# Minibinder design against 50S ribosomal protein L19

Target, 50S ribosomal protein L19: MKKIKTGAVVIVTEKVGDKEKERTSIFRGMVLARKHGSQSGATFTVRAVVDGVGVEKIYPFNSPNIISVKIISSPKKVGKAKLYWVRGASKKKIQQKLGVSL

Starting binder: GPADEAVEREMRPFRFVLGDQSLSAREVLREARRAPLGSLREIRRLFRRLLRAVALIASPREARRFARAVRPVLEAREERLRRQ

Structure prediction before any mutation:
Amino acid sequence: MKKIKTGAVVIVTEKVGDKEKERTSIFRGMVLARKHGSQSGATFTVRAVVDGVGVEKIYPFNSPNIISVKIISSPKKVGKAKLYWVRGASKKKIQQKLGVSL
Amino acid sequence: GPADEAVEREMRPFRFVLGDQSLSAREVLREARRAPLGSLREIRRLFRRLLRAVALIASPREARRFARAVRPVLEAREERLRRQ
């Protein structure tokens, strides 16, 4: 659970849908923010650009529907818990500042 | 209304980034209702992209809820444009 750092590029594999039409969702993106309220209420937010649109999804760390979170790239240097500046930055700038491969 | 409340509840984990703003599904629908009528083409294109994105990362129920909320917004704007 605590291995997911802000700035990491991850693949989140999640079960989605109803009992009869459950499917697997695979969402690759950068961890934009972590929220640590209570341990049971902690979340992380993953951001990607999908078909030219920025999309963010908020995941509870303890969601029973999360099958896996695979870390693809880890940032070299992160001093902030929230990386909202990424929303307005180019892919090149993000890779350069964080030392990750998007 | 009740449709907006359903969208807010069922699409709660999703944010949509338009420019540098992060908007909920409810907020996106509200902005579409308020946009000038001359932007209908751009609004249709945006919703097509959002619906595709939601279909890839959300449950069928969440995708259907969002699609059901989008349709009357577009229909109302089309109707108003026809009257001008």

All structures and all effects on binding were computed rather than measured.

1. The first trial made the binder replacements F14Y/I57M. F14, in the binder's strand, lay against target K57, while I57, in helix 3, touched target F27 and made backbone hydrogen bonds to target S25 and K57. The pair was predicted to improve binding and became the baseline. Y14 added a hydrogen bond to target K57, M57 lost the bond to target S25, and both M57 and binder F16 reached target V55. The new hydroxyl, the wider nonpolar contact or both may have helped.

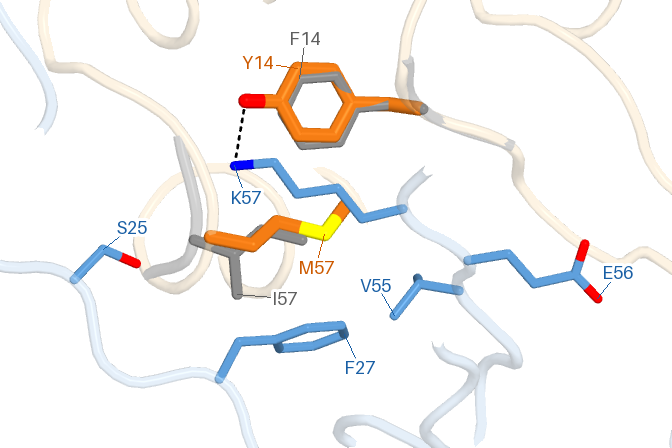
F14Y/I57M with target S25, F27, V55, E56 and K57, showing old side chains in gray, new ones in orange and target residues in blue. Each close-up shows one of several predicted models, with close polar atoms joined by dashes; the text follows the consensus of the predictions, so the two can differ.

2. Y14E/L56A replaced the tyrosine bonded to target K57 and a helix 3 leucine that only grazed target S25, I26 and V50. This was predicted to impair binding severely, and the baseline stood. No reliable complex emerged. Although glutamate could in principle pair with lysine, it may have been a poor substitute for a ring lying along that side chain.

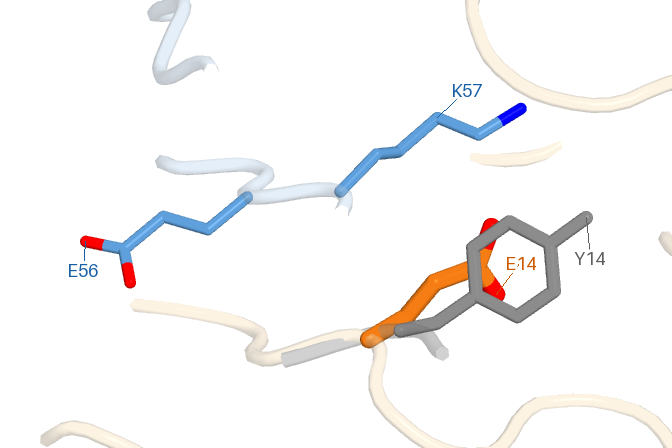
Y14E beside target E56 and K57.

3. V17Y/M57V changed a strand valine that paired with the backbone of target G54 and touched target E56 and R87, along with the methionine on target F27 and V55. Predicted to improve binding, both replacements were carried forward. Y17 kept the valine's contacts and added hydrogen bonds to target E56 and R87, while V57 still covered both nonpolar partners. Elsewhere, binder L18 and A53 took over from L50 on target V53, and binder S22 lost a hydrogen bond to target E56. Tyrosine plausibly suited its charged neighbors by offering a polar tip as well as a packing surface, though its share of the gain was not isolated.

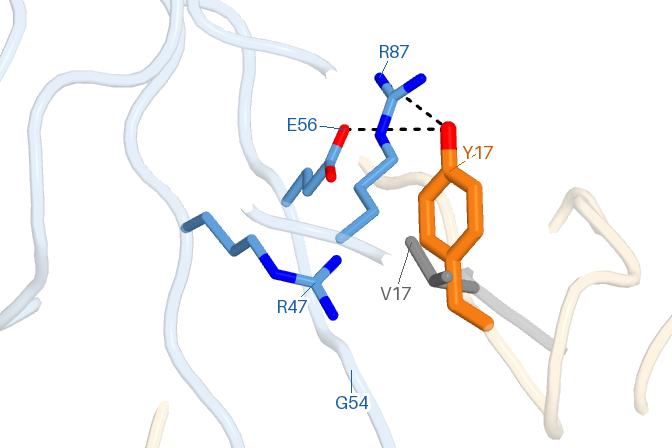
V17Y among target R47, G54, E56 and R87.

4. R15Q/Y17R altered two strand residues: R15, paired through its backbone with target E56, and Y17, in contact with target G54, E56 and R87. The replacements were predicted to impair binding greatly and were dropped. The binder could not be placed with confidence. An arginine at position 17 may have been repelled by target R87, but there were no contacts to confirm this.

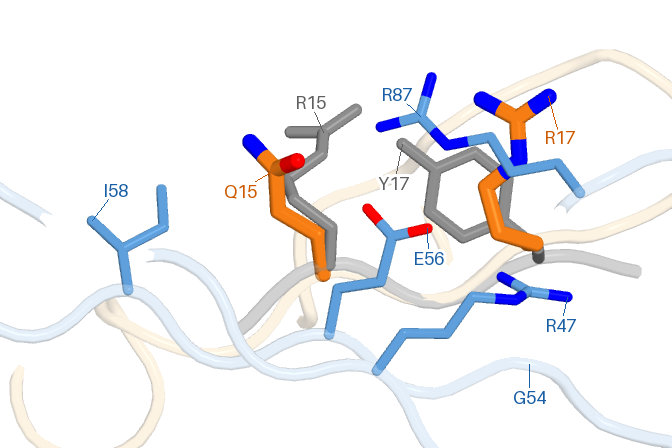
R15Q/Y17R with target R47, G54, E56, I58 and R87.

5. In P13N/V57E, the outgoing loop proline had touched target K57 and paired with the backbone of target I58, and the valine had rested on target F27 and V55. A large impairment of binding was predicted, leaving the baseline unchanged. N13 preserved the proline's contacts and added a hydrogen bond, while E57 sat against target F27 and V50. The cost of pulling a carboxylate out of water onto this nonpolar patch seemed the likelier cause.

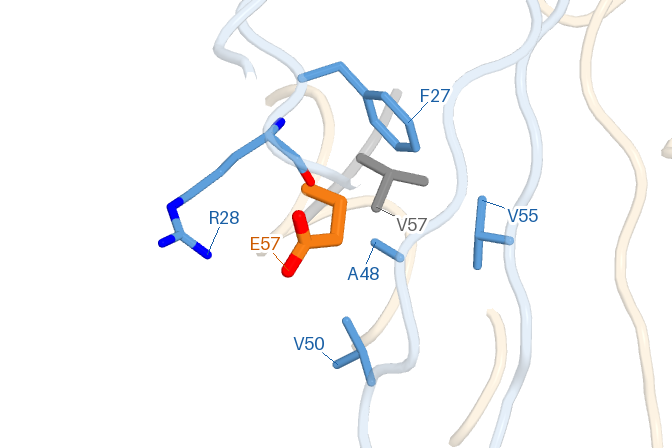
V57E near target F27, R28, A48, V50 and V55.

6. V57F alone put an aromatic ring in place of the valine on target F27 and V55. It was predicted to impair binding sharply, so valine stayed. The design had no dependable bound structure. Since isoleucine, methionine and valine had all been accommodated, phenylalanine was probably too bulky or rigid for the site.

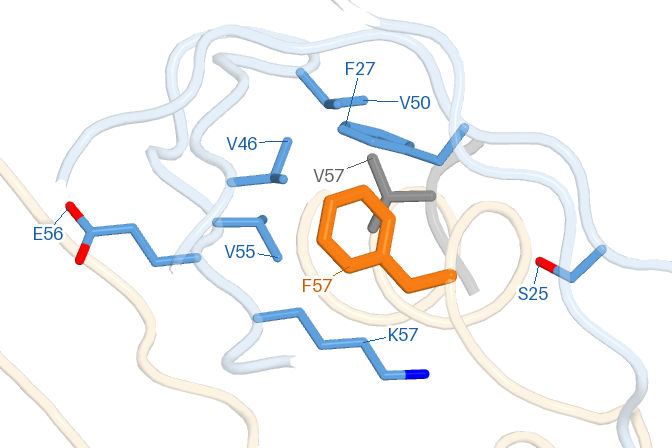
V57F with target S25, F27, V46, V50, V55, E56 and K57.

7. P13G/Y17E exchanged the proline beside target K57 and I58 and the tyrosine bonded to target E56 and R87. The pair was set aside after it was predicted to impair binding heavily. How the binder would sit was uncertain. Glycine may have loosened the approach to the strand, while glutamate gave up the ring and may have been repelled by target E56.

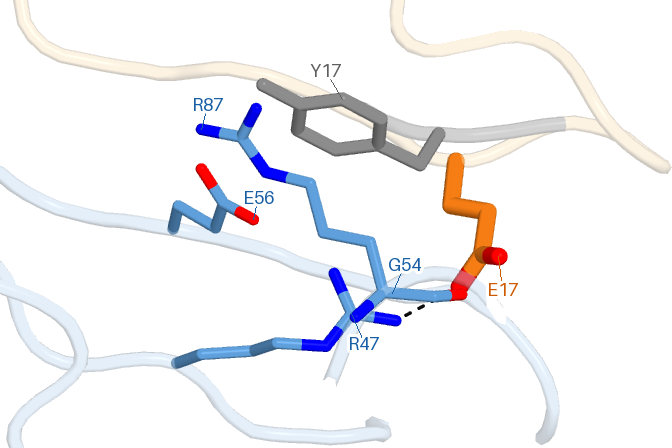
Y17E among target R47, G54, E56 and R87.

8. Y14F/L18V removed the hydroxyl bonded to target K57 and shortened the loop leucine resting on target V53. Binding was predicted to be strongly impaired, and neither replacement was kept. F14 still lay against target V55 and K57 but lacked the hydrogen bond, and V18 still met target V53, now joined by binder L50. Either the missing bond or a poorer fit of the β-branched valine could have been responsible.

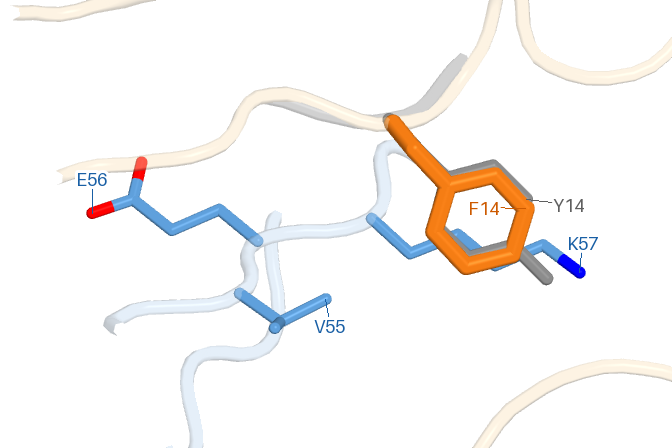
Y14F beside target V55, E56 and K57.

9. Y17V/L74M returned the tyrosine facing target E56 and R87 to valine and changed a helix 4 leucine with no consistent target contact. The combination was predicted to impair binding substantially, and the baseline held. V17 retained the backbone pairing and packing but lost both side-chain hydrogen bonds, while M74 found no partner. This pointed to the value of the tyrosine's hydroxyl, although an effect of M74 on the fold could not be excluded.

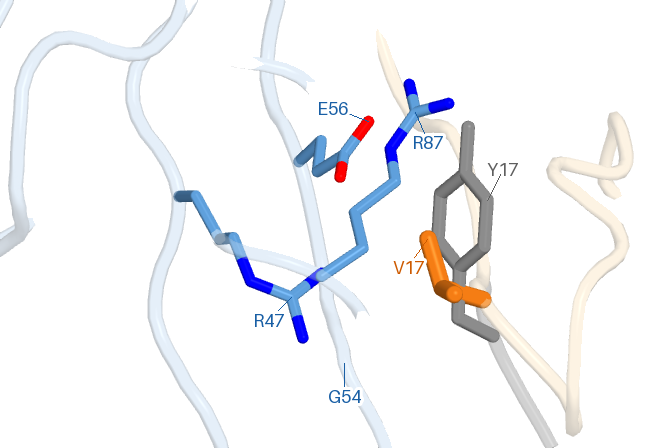
Y17V with target R47, G54, E56 and R87.

10. R49H/R52Y replaced two helix 3 arginines. R49 had bonded to the backbone of target D51 and touched target V53, and R52 had formed a salt bridge with that same aspartate. The trial was predicted to impair binding and was not adopted. The binder shifted, leaving H49 without a lasting contact and Y52 against target R23, and binder L18 and A53 both left target V53. The arginines had probably helped hold the helix against the target's D51 loop.

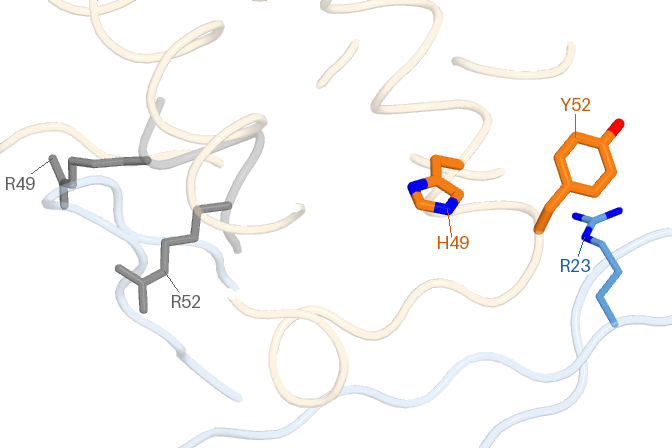
R49H/R52Y with target R23, the old binder superimposed on the new pose.

11. R52M changed only the arginine that paired with target D51. Methionine was predicted to impair binding, so arginine remained. M52 made no persistent contact, the binder moved, and its S59 came away from target V16. A long side chain without the positive charge was apparently not enough.

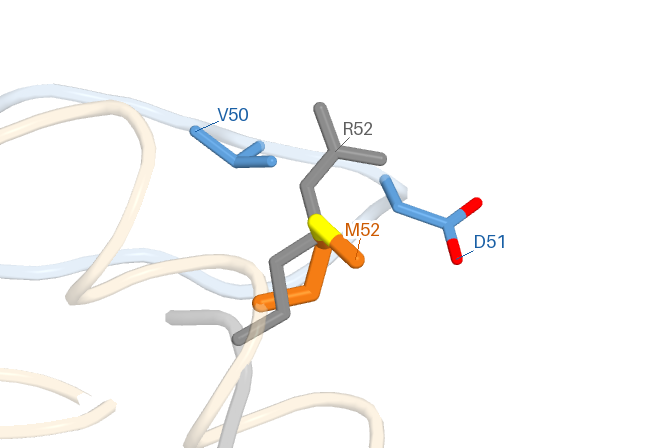
R52M near target V50 and D51.

12. L18Y/R61Q enlarged the leucine on target V53 and neutralized a helix 4 arginine that formed a salt bridge with target D18. Together they were predicted to impair binding severely and were discarded. Y18 only brushed target G52 and V53, and Q61 scarcely reached target R23. Both a nonpolar contact and a charge pair had faded, and either loss may have mattered.

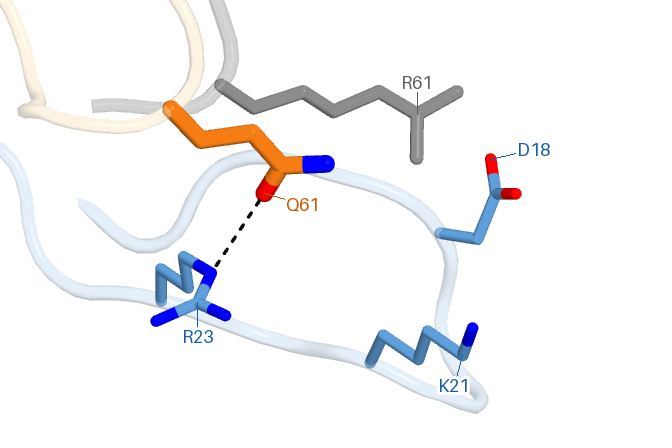
R61Q with target D18, K21 and R23.

13. L18G/R49Q altered two residues that touched target V53, the arginine also bonding to the backbone of target D51. The prediction was for greatly impaired binding, and the baseline was retained. No trustworthy arrangement of the complex was found. Removing one side chain and shortening the other may have left target V53 uncovered, with glycine also making the binder's loop more flexible.

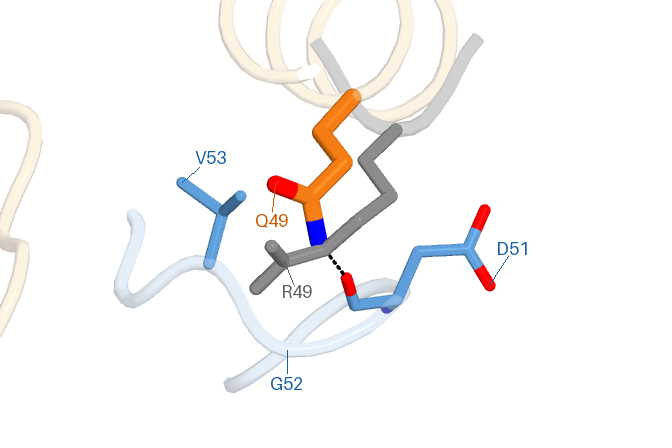
R49Q beside target D51, G52 and V53.

14. R52E reversed the charge of the binder's salt-bridge partner for target D51. It was predicted to impair binding by a wide margin and was rejected. E52 lay close to the aspartate, placing two negative charges together. Repulsion on top of the lost attraction would explain why it fared worse than the neutral methionine.

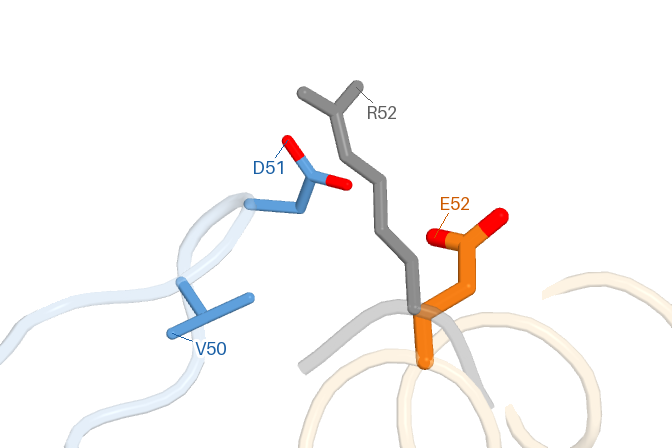
R52E near target V50 and D51.

15. L56A/R61H trimmed the leucine that by then rested on target V50 and replaced the arginine paired with target D18. The pair was predicted to improve binding and entered the baseline. A56 still touched target V50, and H61 settled against target R23. Binder S59 moved from target V16 to S25, while binder Y14 and R49 gained packing on target F27 and D51, respectively. Smaller side chains may have let the helices seat better. The result also suggested that Y14E had been the main liability in trial 2.

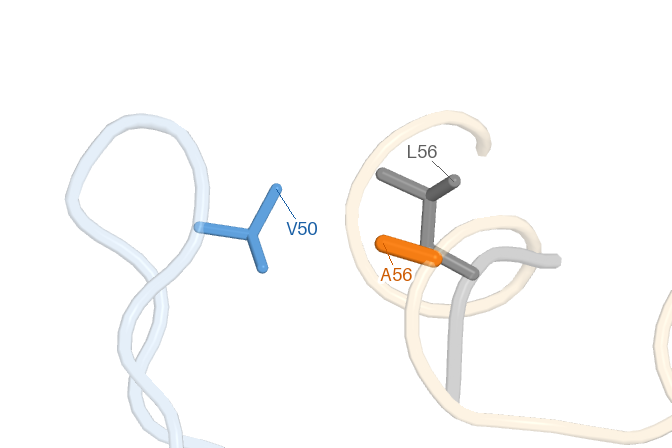
L56A beside target V50.

16. A63L enlarged a helix 4 alanine that had no regular contact with the target. The replacement was predicted to improve binding and was kept. L63 made no regular contact either, but binder S59 gained target R23 and T24, and binder P60 reached target E22. Binder R64 no longer sat near the like-charged target R23, while binder Y14 lost target F27. The effect was presumably indirect, with leucine adjusting how the start of helix 4 and the preceding loop faced the target.

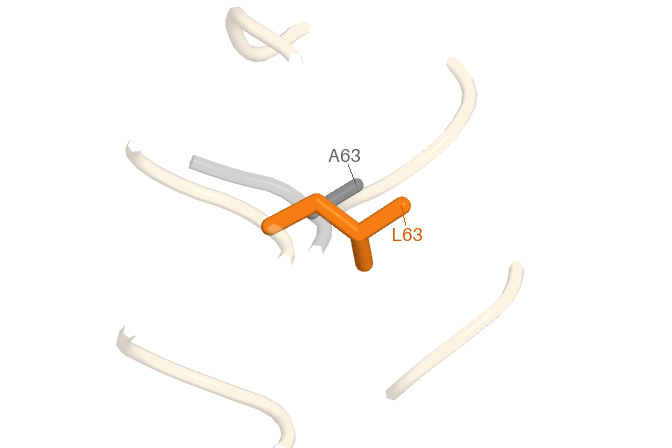
A63L, with no target residue near enough to be drawn.

17. Y14R/H61R replaced the tyrosine on target K57 and the histidine, which now paired with the backbone of target E22 and both touched and hydrogen-bonded to target R23. The two arginines were predicted to impair binding strongly and went no further. R14 put a positive charge beside target K57, and R61 had no stable partner. The binder shifted, taking its A53 and A56 off target V50. Repulsion and the loss of the histidine's contacts probably both contributed.

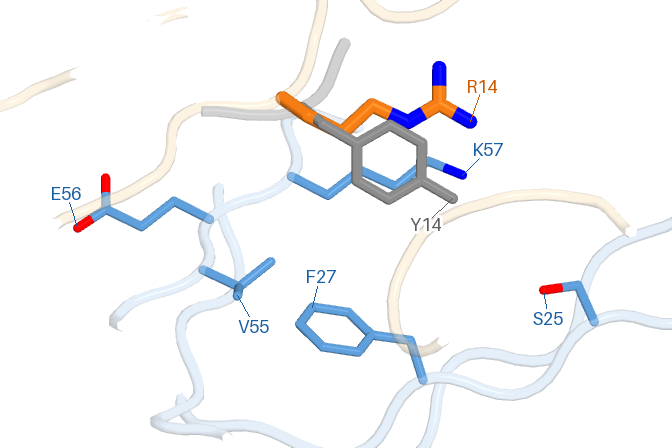
Y14R with target S25, F27, V55, E56 and K57.

18. L18T put a small polar residue in place of the leucine on target V53. A large predicted impairment of binding left leucine in the baseline. T18 still touched target V53, but binder R49 lost its packing on target D51, and binder S59 left target R23 and T24. Like valine in trial 8, threonine is short and β-branched, which suggested that leucine's reach and shape mattered beyond simply making contact.

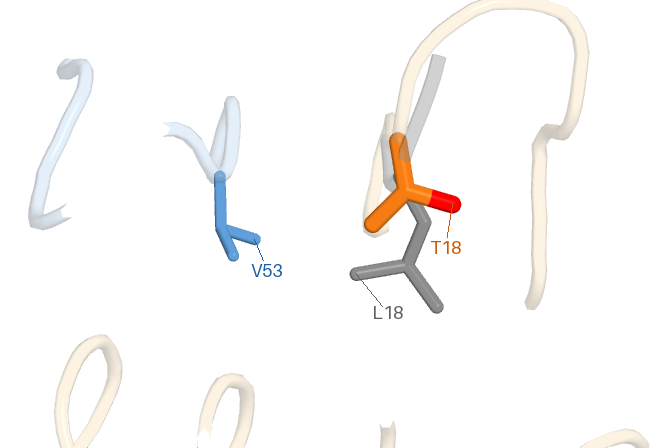
L18T beside target V53.

19. Y14R/R15A changed neighboring strand residues, the tyrosine bonded to target K57 and the arginine whose backbone paired with target E56. They were predicted to impair binding severely, and the baseline stood. No convincing bound structure resulted. R14 may again have been repelled by target K57, and alanine, a weaker strand former, may have added to the cost.

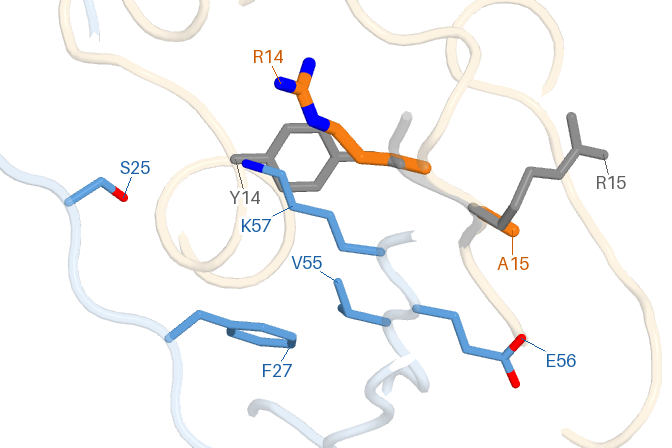
Y14R/R15A with target S25, F27, V55, E56 and K57.

The best design was the baseline from trial 16, carrying F14Y/V17Y/L56A/I57V/R61H/A63L. These replacements were predicted to improve binding greatly over the start, and the interface was modelled with confidence.

Final binder: GPADEAVEREMRPYRFYLGDQSLSAREVLREARRAPLGSLREIRRLFRRLLRAVAAVASPHELRRFARAVRPVLEAREERLRRQ

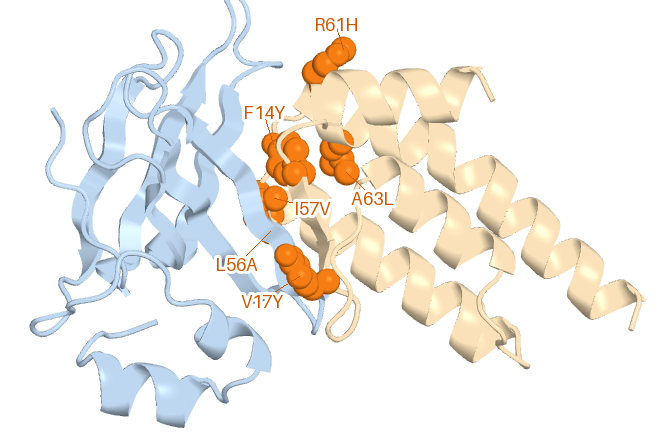
The whole final complex, with the target in pale blue, the binder in pale orange and side chains that differ from the start as orange spheres.

The predictions favored a binder whose residues 13, 15 and 17 paired through the backbone with target I58, E56 and G54. Along that stretch they favored tyrosines at 14 and 17, combining packing with hydrogen bonds to target K57 and to target E56 and R87, respectively. The target's nonpolar surface was best served by binder F16 on target V55, leucine at 18 on target V53, alanines at 53 and 56 on target V50, and a modest aliphatic residue at 57 on target F27. Arginines at 49 and 52 suited target D51. Toward target E22 to S25, the preferred design used binder S59, P60 and H61, with binder R64 forming a salt bridge to target E22 and leucine at 63 apparently helping indirectly.

The predictions disfavored neutralizing or reversing the charge at binder position 52, phenylalanine at 57 and threonine at 18. On the less direct evidence of paired replacements, they also argued against charged residues or loss of the hydroxyl at 14 and 17, glutamate at 57, and the other departures from leucine tried at 18.